Client: The target is a bacterial CULT domain-containing protein, possibly just one domain of it: MEVICKQSPHRVSGEESKILSQKEEIIVCAYCNHYITDPLKQIIVNGSFSHVFANPHGYVFEIGCFSHAGGCRPSSMSSDEFSWFTGFSWQICSCNYCSNHLGWMFSSKLKIFYGLILERLIFP

The starting binder is this nanobody: QLQLVESGGGLVQAGGSMRLSCAASRNVVGYEMGWHRQAPGKQRELVAKILGGGIDYADSVKGRFTISRDNTKNTVYLQMNSLKVEDTAVYYCAALDPWKSEDYWGQGTQVTVSS

Computed backbone of the complex, before any changes:
């Protein structure tokens, strides 16, 4: 079923501009608007979807946790140093299309998830 | 601004050894550090990189080269043993800030292996 209620024309209709982006229900890269993930992939990790963390150099990030993020890829070696999530190693995660840094992929023996920088995403 | 300064390059006979150093101008804890090289007429290629306890080497140098780092000195080393004429290149130190996804490069140091 399509998400739009319908379509329309000209004086015919101003509804075609109505929130077509919301009907796709996807989360996109803030830099290039390509697909990254979607709201159904949001997950709770350590009791919250979102987290505010600092790195060892004092930079602060607000991230959201996702089970899958098909629009980004790991782009660094894996490290467990300074991991914000106990038991997980991390890799830089970058947009597949524009290569901008979007966050980190966290991995353990049993599972992976993505911690994506919320200000670098556009939500529906 | 991060600056990387390589030292230790020069002329060495084939079969010999050489140690390169890369001094960082500020704290690089948690950065991915590495060495790349560029021979005349060739593309720059990865030699070795280190992040936390993980190390990766190009196939052409495995068993001969060793990367290490001393975080108390903000310095990365490349110990090169059993050098071959094919190792002749300019060697560059590189750093990746994994939180900003920013790359930094040194000016390079020449290594020349004579037969």
């Amino acid at each position: 079923m399509e998400v739009i209620c319908k379509q329309s024309p000209h004086r015919v209709s101003g509804e075609e501009s109505k929130i077509l982006s919301q009907k796709e229900e996807i989360i996109v890269c803030a830099y290039c608007n390509h697909y990254i993930t979607d709201p159904l992939k949001q997950i709770i990790v350590n009791g919250s979807f979102s987290h505010v963390f600092a790195n060892p150099h004092g930079y602060v990030f607000e991230i959201g946790c996702f089970s899958h993020a098909g629009g980004c890829r790991p782009s660094s070696m894996s490290s467990d140093e300074f991991s914000w999530f106990t038991g997980f190693s991390w890799q830089i995660c970058s947009c597949n299309y524009c290569s901008n840094h979007l966050g980190w992929m966290f991995s353990s023996k049993l599972k992976i998830f993505y911690g994506l920088i919320l200000e670098r995403l556009i939500f529906p | 601004q991060l600056q990387l300064v390589e030292s230790g390059g020069g002329l060495v006979q084939a079969g010999g050894s050489m140690r390169l150093s890369c001094a960082a101008s500020r704290n690089v804890v948690g950065y991915e550090m590495g060495w790349h090289r560029q021979a005349p007429g060739k593309q720059r290629e990865l030699v070795a990189k280190i992040l936390g306890g993980g190390i990766d080497y190009a196939d052409s140098v495995k068993g001969r080269f060793t990367i290490s780092r001393d975080n108390t000195k903000n310095t990365v080393y490349l110990q090169m043993n059993s050098l071959k004429v094919e190792d002749t290149a300019v060697y560059y130190c590189a750093a990746l800030d994994p939180w900003k996804s920013e790359d930094y490069w040194g000016q390079g140091t020449q290594v020349t292996v004579s037969s």

How does it sit on the target?

Consultant: All structures and outcomes here are computed predictions, not laboratory measurements. Numbering runs sequentially along each chain, without an antibody scheme.

In the binder's CDR3 loop, Trp99 nestles among target Asn55, Pro56, His57, Phe61, Trp84 and Trp104. Beside it, Pro98 rests on target Trp90 and Ile92, and Lys100 hydrogen-bonds to target Tyr59. CDR1 lies against target His57 and Phe82, while binder Glu32, together with Lys49 and Leu51 of CDR2, surrounds target Met77.

Client: Step 1 swaps binder leucine 51 to phenylalanine. What happens?

Consultant: Leu51 lies against target Met77, Ser79 and Trp90. The swap is computed to be strongly unfavorable against the baseline, meaning the best design so far. No reliable pose emerges, perhaps because a rigid ring is too bulky for this spot.

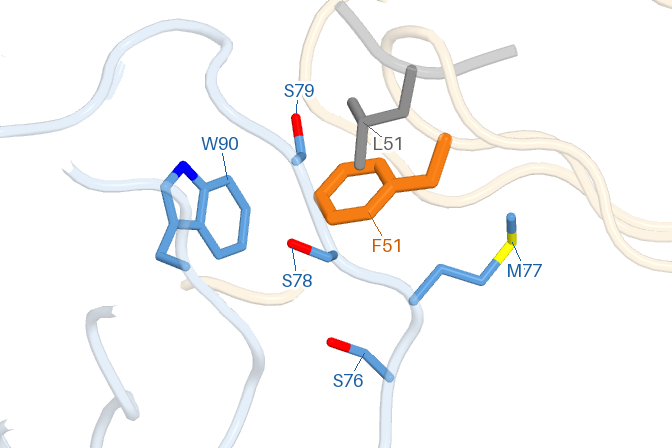
Leucine 51 to phenylalanine, with the old side chain gray, the new one orange, and target residues including Met77, Ser79 and Trp90 blue. In every panel, a dashed line is a polar contact in that particular model; the discussion ignores those that don't recur across predictions.

Client: What about valine 29 to lysine together with leucine 51 to phenylalanine?

Consultant: Val29, in CDR1, makes a backbone hydrogen bond to target His57 and touches Phe82, while Leu51 covers the target's Met77 patch. The modelled interaction gets much weaker, with no dependable placement. The phenylalanine alone could explain that, so it says little about the lysine.

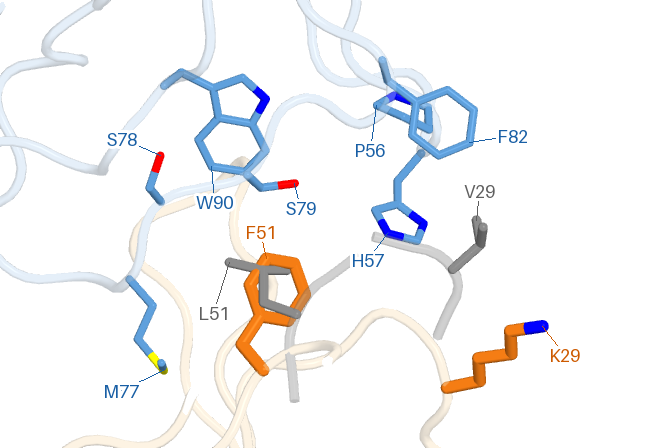
Valine 29 to lysine and leucine 51 to phenylalanine, with target His57, Met77, Phe82 and Trp90.

Client: And glycine 30 to tyrosine?

Consultant: Gly30, in CDR1, only grazes target Glu81, Phe82 and Trp90. The predicted effect is strongly negative, and the binder's position becomes uncertain. There may be no room for a large side chain, or the loop may need a backbone shape that glycine adopts easily.

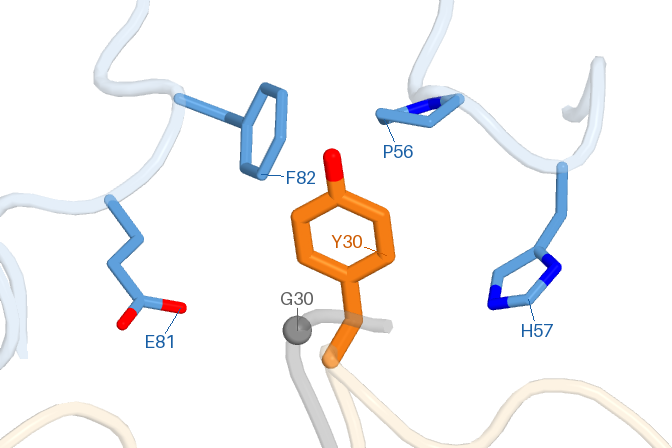
Glycine 30 to tyrosine, near target Pro56, His57, Glu81 and Phe82.

Client: Step 4 takes aspartate 56 to phenylalanine. How does that fare?

Consultant: Binder Asp56, in CDR2, just brushes target Met77. Predicted binding is essentially unchanged, and the baseline stays. The phenylalanine makes the same marginal contact, which suggests that this position is too peripheral for added hydrophobic surface to help.

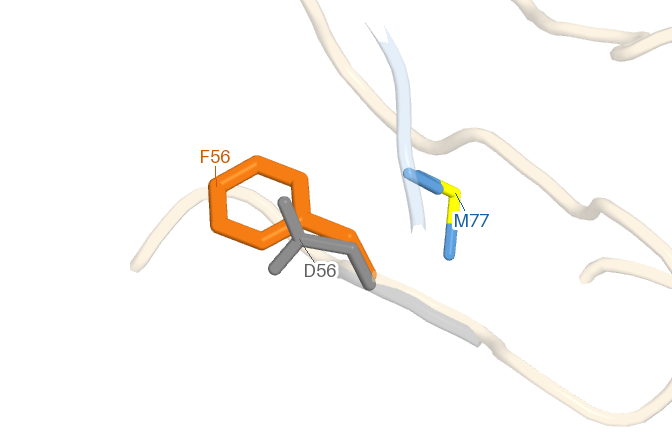
Aspartate 56 to phenylalanine, beside target Met77.

Client: What of proline 98 to leucine with serine 101 to glycine?

Consultant: Pro98 rests on target Trp90 and Ile92 and has a backbone hydrogen bond to Trp104. Binder Ser101 touches target His101. The variant is a far poorer predicted binder, without a clear pose. Leucine's branch may fit badly, or glycine may loosen CDR3; the two cannot be separated here.

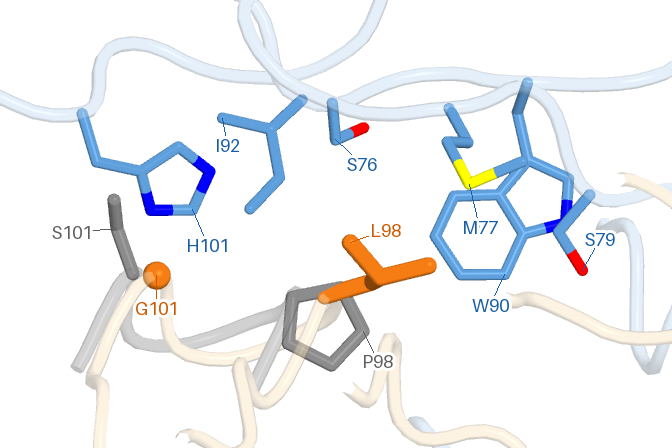
Proline 98 to leucine and serine 101 to glycine, with target Trp90, Ile92 and His101.

Client: How about aspartate 97 to valine?

Consultant: Asp97, in CDR3, has no consistent contact with the target. The swap is computed to be highly unfavorable, leaving no trustworthy pose. The contacts don't explain this; possibly the aspartate supports the loop's own shape.

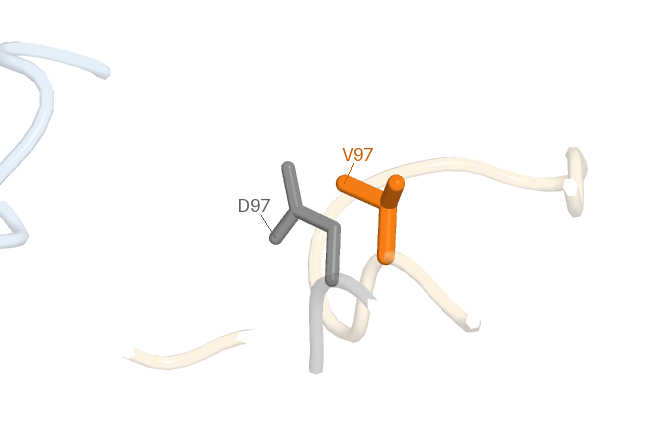
Aspartate 97 to valine, with no target residue close enough to draw.

Client: Step 7 pairs aspartate 56 to glutamate with proline 98 to tyrosine. What follows?

Consultant: Asp56 skims target Met77, and Pro98 sits on target Trp90 and Ile92. The modelled interaction gets far weaker, and no convincing arrangement appears. Since binder position 56 tolerates even phenylalanine, I suspect crowding by the tyrosine, though this step doesn't isolate it.

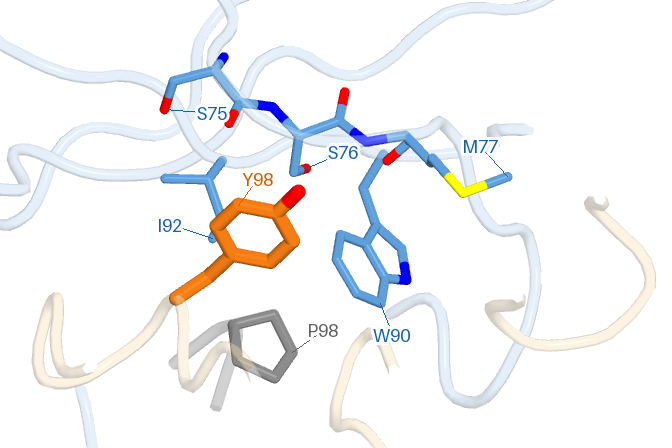
Proline 98 to tyrosine, laid onto the earlier design's pose, with target Ser76, Met77, Trp90 and Ile92.

Client: And proline 98 to valine by itself?

Consultant: This replaces the same ring on target Trp90 and Ile92. The predicted effect is sharply negative, and the placement is unresolved. Valine is close to proline in size, so bulk is an unlikely cause. Branching right beside the backbone may suit this site poorly.

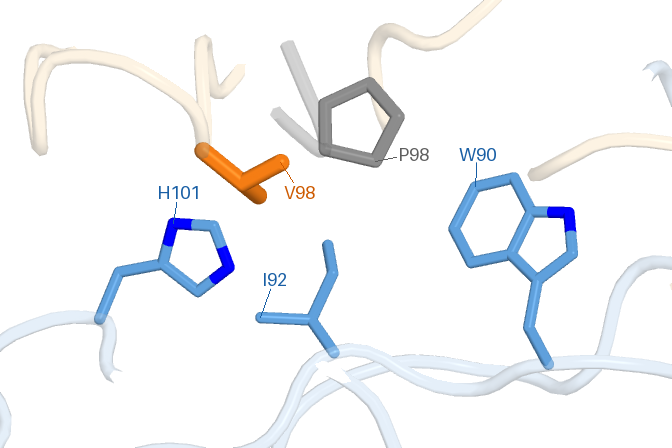
Proline 98 to valine, near target Trp90, Ile92 and His101.

Client: What do valine 29 to alanine and tyrosine 31 to histidine do together?

Consultant: Both CDR1 residues meet target His57, and Val29 also touches target Phe82. This is a poorer predicted binder, though the drop is less severe than the earlier ones. Its pose is uncertain. Both side chains shrink, so lost packing at either is plausible.

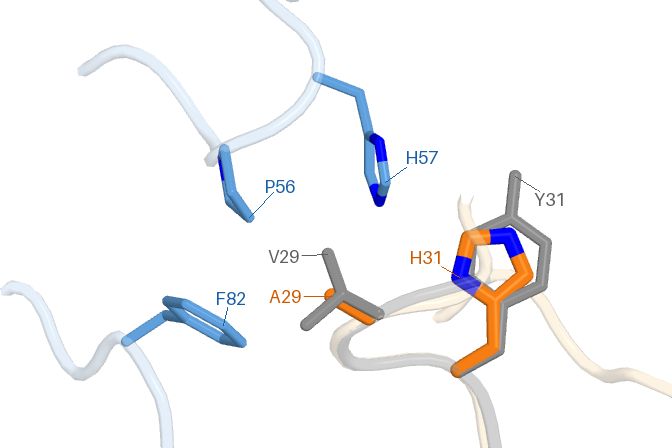
Valine 29 to alanine and tyrosine 31 to histidine, with target Pro56, His57 and Phe82.

Client: Step 10 combines valine 29 to glutamate with leucine 51 to phenylalanine. What is the result?

Consultant: Val29 contacts target His57 and Phe82, and Leu51 contacts target Met77, Ser79 and Trp90. The pair is computed to be very unfavorable and yields no reliable pose. Every variant with Phe51 falls steeply, so the ring is the likely cause, and the glutamate's share is unknown.

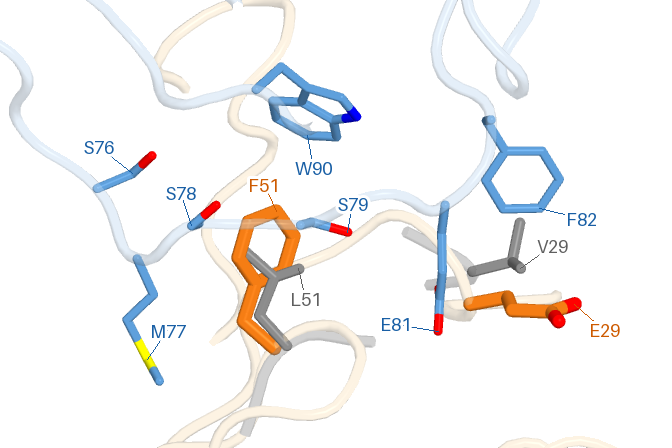
Valine 29 to glutamate and leucine 51 to phenylalanine, with target Met77, Glu81, Phe82 and Trp90.

Client: How does tryptophan 99 to histidine turn out?

Consultant: Binder Trp99 fills the pocket lined by target Asn55, Pro56, His57, Phe61, Trp84 and Trp104, and makes a backbone hydrogen bond to target His101. With histidine, the modelled interaction gets much weaker. The binder has no settled position, probably because a smaller, more polar ring leaves much of this aromatic pocket empty.

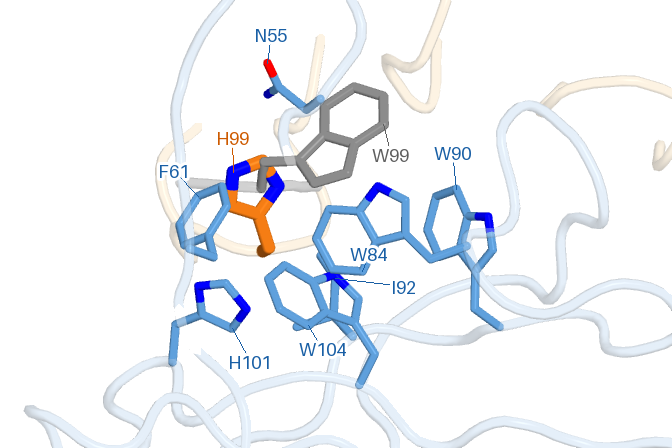
Tryptophan 99 to histidine, laid onto the earlier design's pose, with target Asn55, Phe61, Trp84, Trp90 and Trp104.

Client: What about valine 29 to lysine with glycine 54 to asparagine?

Consultant: Val29 sits at target His57 and Phe82, while Gly54, in CDR2, hardly reaches target Met77. The modelled interaction gets stronger, and both swaps enter the baseline.

Lys29 keeps the backbone hydrogen bond to target His57 and the packing on Phe82, presumably using its long hydrocarbon stem for the latter. Asn54 adds a hydrogen bond to the backbone of target Ser78, and binder Trp99 now also touches target Phe82. An amide suits an exposed loop backbone and may help anchor CDR2, but neither swap can be credited alone.

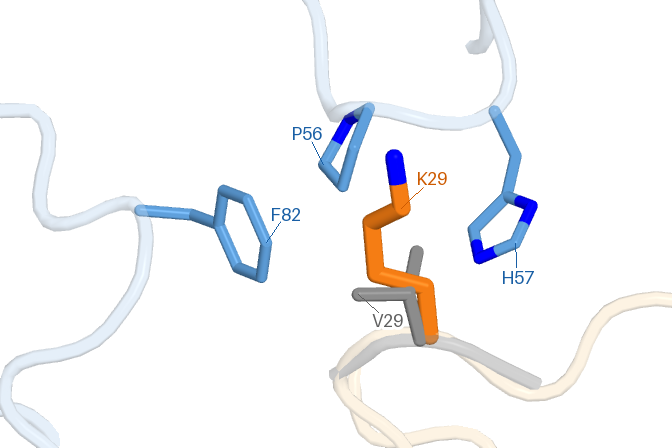
Valine 29 to lysine, with target Pro56, His57 and Phe82.

Client: Step 13 brings glycine 30 to isoleucine and tyrosine 31 to leucine. How do they compare?

Consultant: Gly30 lies at the fringe of target Glu81, Phe82 and Trp90, and binder Tyr31 leans on target His57. The predicted effect is strongly negative against the new baseline, and no clear pose results. As with tyrosine at position 30, a large side chain may crowd or distort the loop. Losing the aromatic ring at position 31 could also contribute.

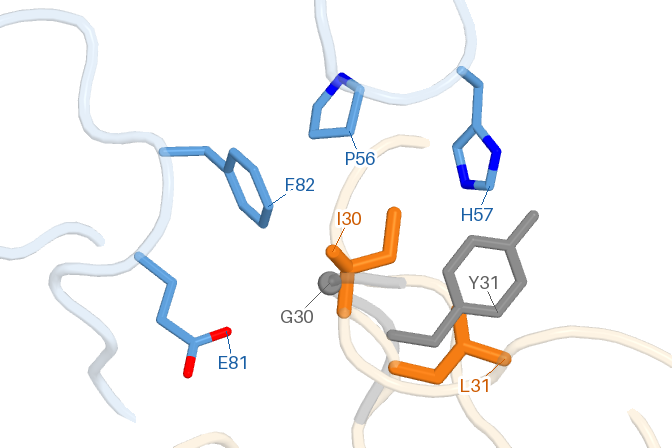
Glycine 30 to isoleucine and tyrosine 31 to leucine, with target Pro56, His57, Glu81 and Phe82.

Client: And isoleucine 50 to leucine with tryptophan 99 to tyrosine?

Consultant: Ile50, in CDR2, makes only glancing contact with target Met77, whereas Trp99 occupies the target's aromatic pocket. The result is a much poorer predicted binder that cannot be placed reliably. Given the histidine result, the lost tryptophan is the likelier cause, since a single ring covers less surface than two fused ones. An effect of Leu50 cannot be excluded.

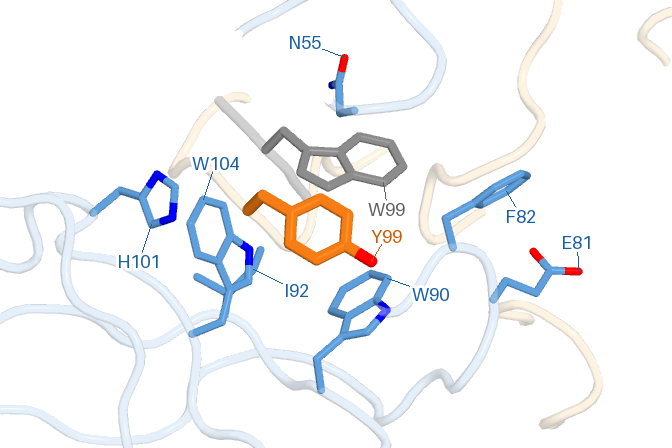
Tryptophan 99 to tyrosine, laid onto the earlier design's pose, with target Asn55, Phe82, Trp90 and Trp104.

Client: What happens with asparagine 27 to arginine and aspartate 97 to lysine?

Consultant: Asn27, in CDR1, rests against target His57, and binder Asp97 has no regular partner on the target. Together the swaps are computed to be strongly unfavorable, with the pose in doubt. That fits the idea that the aspartate helps shape CDR3, although the long arginine or the added positive charge could also be responsible.

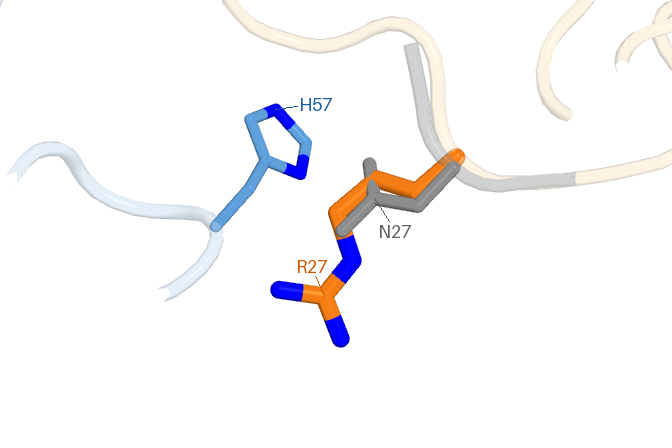
Asparagine 27 to arginine, laid onto the earlier design's pose, beside target His57.

Client: Step 16 swaps proline 98 to methionine. How does it fare?

Consultant: Pro98 still lies on target Trp90 and Ile92, with its backbone hydrogen bond to Trp104. The predicted effect is positive, and Met98 joins Lys29 and Asn54 in the baseline.

Methionine keeps all those contacts and also reaches target Ser76, while binder Trp99 gains packing against target Trp90. Its flexible, unbranched chain can probably follow this hydrophobic surface where valine, leucine or tyrosine would fit awkwardly. That comparison is imperfect, because those variants come from the starting design and two carry another swap.

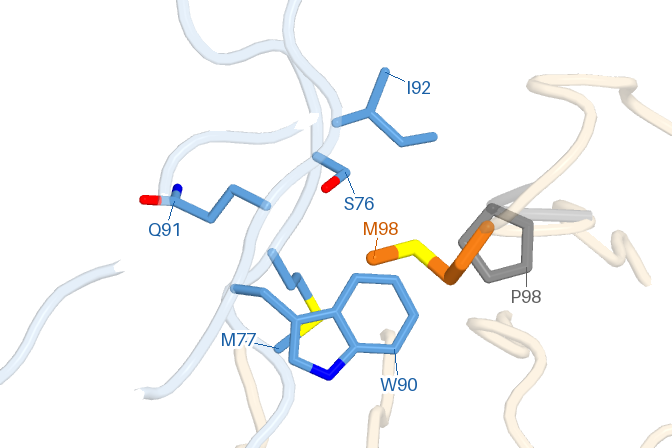
Proline 98 to methionine, with target Ser76, Met77, Trp90 and Ile92.

Client: What of lysine 29 to glutamate with tryptophan 99 to tyrosine?

Consultant: Lys29 meets target His57 and Phe82, and Trp99 sits in a pocket that now includes target Phe82 and Trp90. The modelled interaction gets far weaker, with no dependable pose. Tyrosine may again underfill the pocket. Glutamate also reverses a charge near target Glu81, which could add repulsion, but its role isn't isolated.

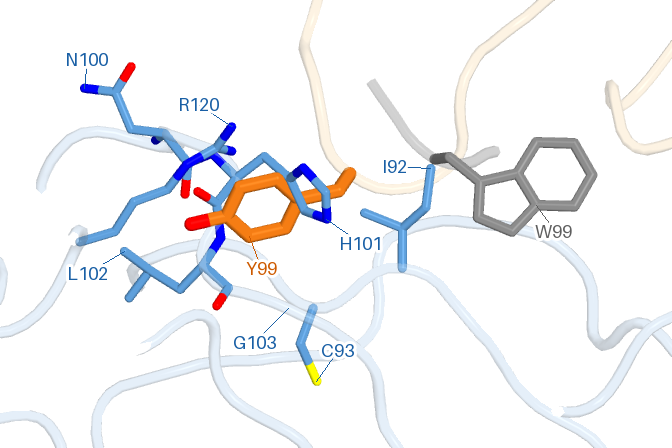
Tryptophan 99 to tyrosine, laid onto the earlier design's pose, with target Ile92, Asn100, His101 and Leu102.

Client: How about leucine 51 to isoleucine with aspartate 97 to arginine?

Consultant: In this baseline, Leu51 covers target Met77, Ser78 and Ser79, while Asp97 just grazes target Tyr59 and Ile92. The variant is a far poorer predicted binder.

It adopts a different pose, with Ile51 against target Gln42, Ile44 and Phe49. Binder Arg97 hydrogen-bonds to the backbone of target Pro124 but lies near target Lys18, another positive charge. Either swap may upset the original fit, though every variant lacking Asp97 fares badly.

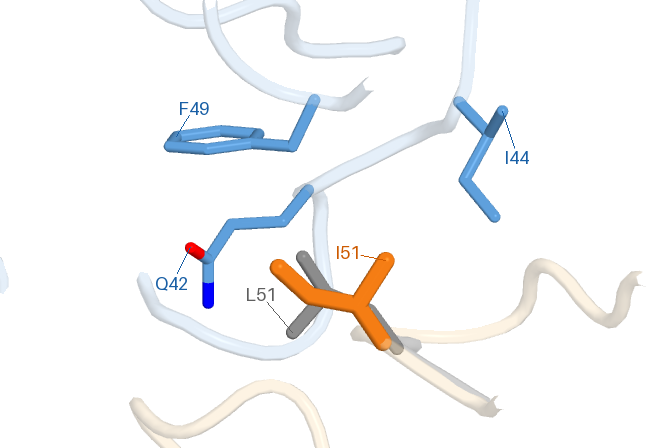
Leucine 51 to isoleucine, with the old binder laid onto the new pose, near target Gln42, Ile44 and Phe49.

Client: Which design comes out best overall?

Consultant: It is the one from step 16, carrying valine 29 to lysine, glycine 54 to asparagine and proline 98 to methionine. It is a far better predicted binder than the start, although confidence in its modelled interface is only moderate. Its sequence is: QLQLVESGGGLVQAGGSMRLSCAASRNVKGYEMGWHRQAPGKQRELVAKILGGNIDYADSVKGRFTISRDNTKNTVYLQMNSLKVEDTAVYYCAALDMWKSEDYWGQGTQVTVSS

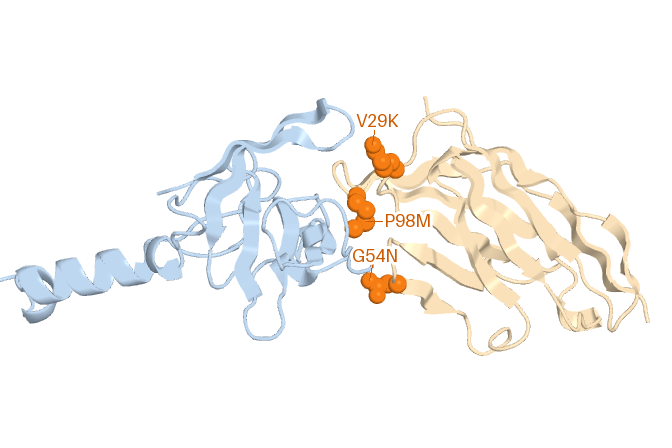
The whole final complex, with the target pale blue, the binder pale orange, and the changed side chains Lys29, Asn54 and Met98 as orange spheres.

Client: So what does this target want from a binder?

Consultant: The predictions favor an interface built around CDR3, with tryptophan at binder position 99 filling the aromatic pocket and an unbranched methionine at 98 lying across target Trp90 and Ile92. Binder Leu96, Lys100 and Ser101 add contacts around that core.

In CDR2, they favor leucine at 51 against the target's Met77 loop, which binder Glu32 and Lys49 also touch. Asparagine at 54, bonding to that loop's backbone, is favored together with lysine at 29. The best design also keeps Asn27 and Tyr31 against target His57, and a small glycine at 30.

They disfavor smaller rings at 99, phenylalanine at 51, bulk at 30, and valine at 98, probably along with other branched or aromatic residues there. They also favor keeping binder Asp97, even though it scarcely meets the target.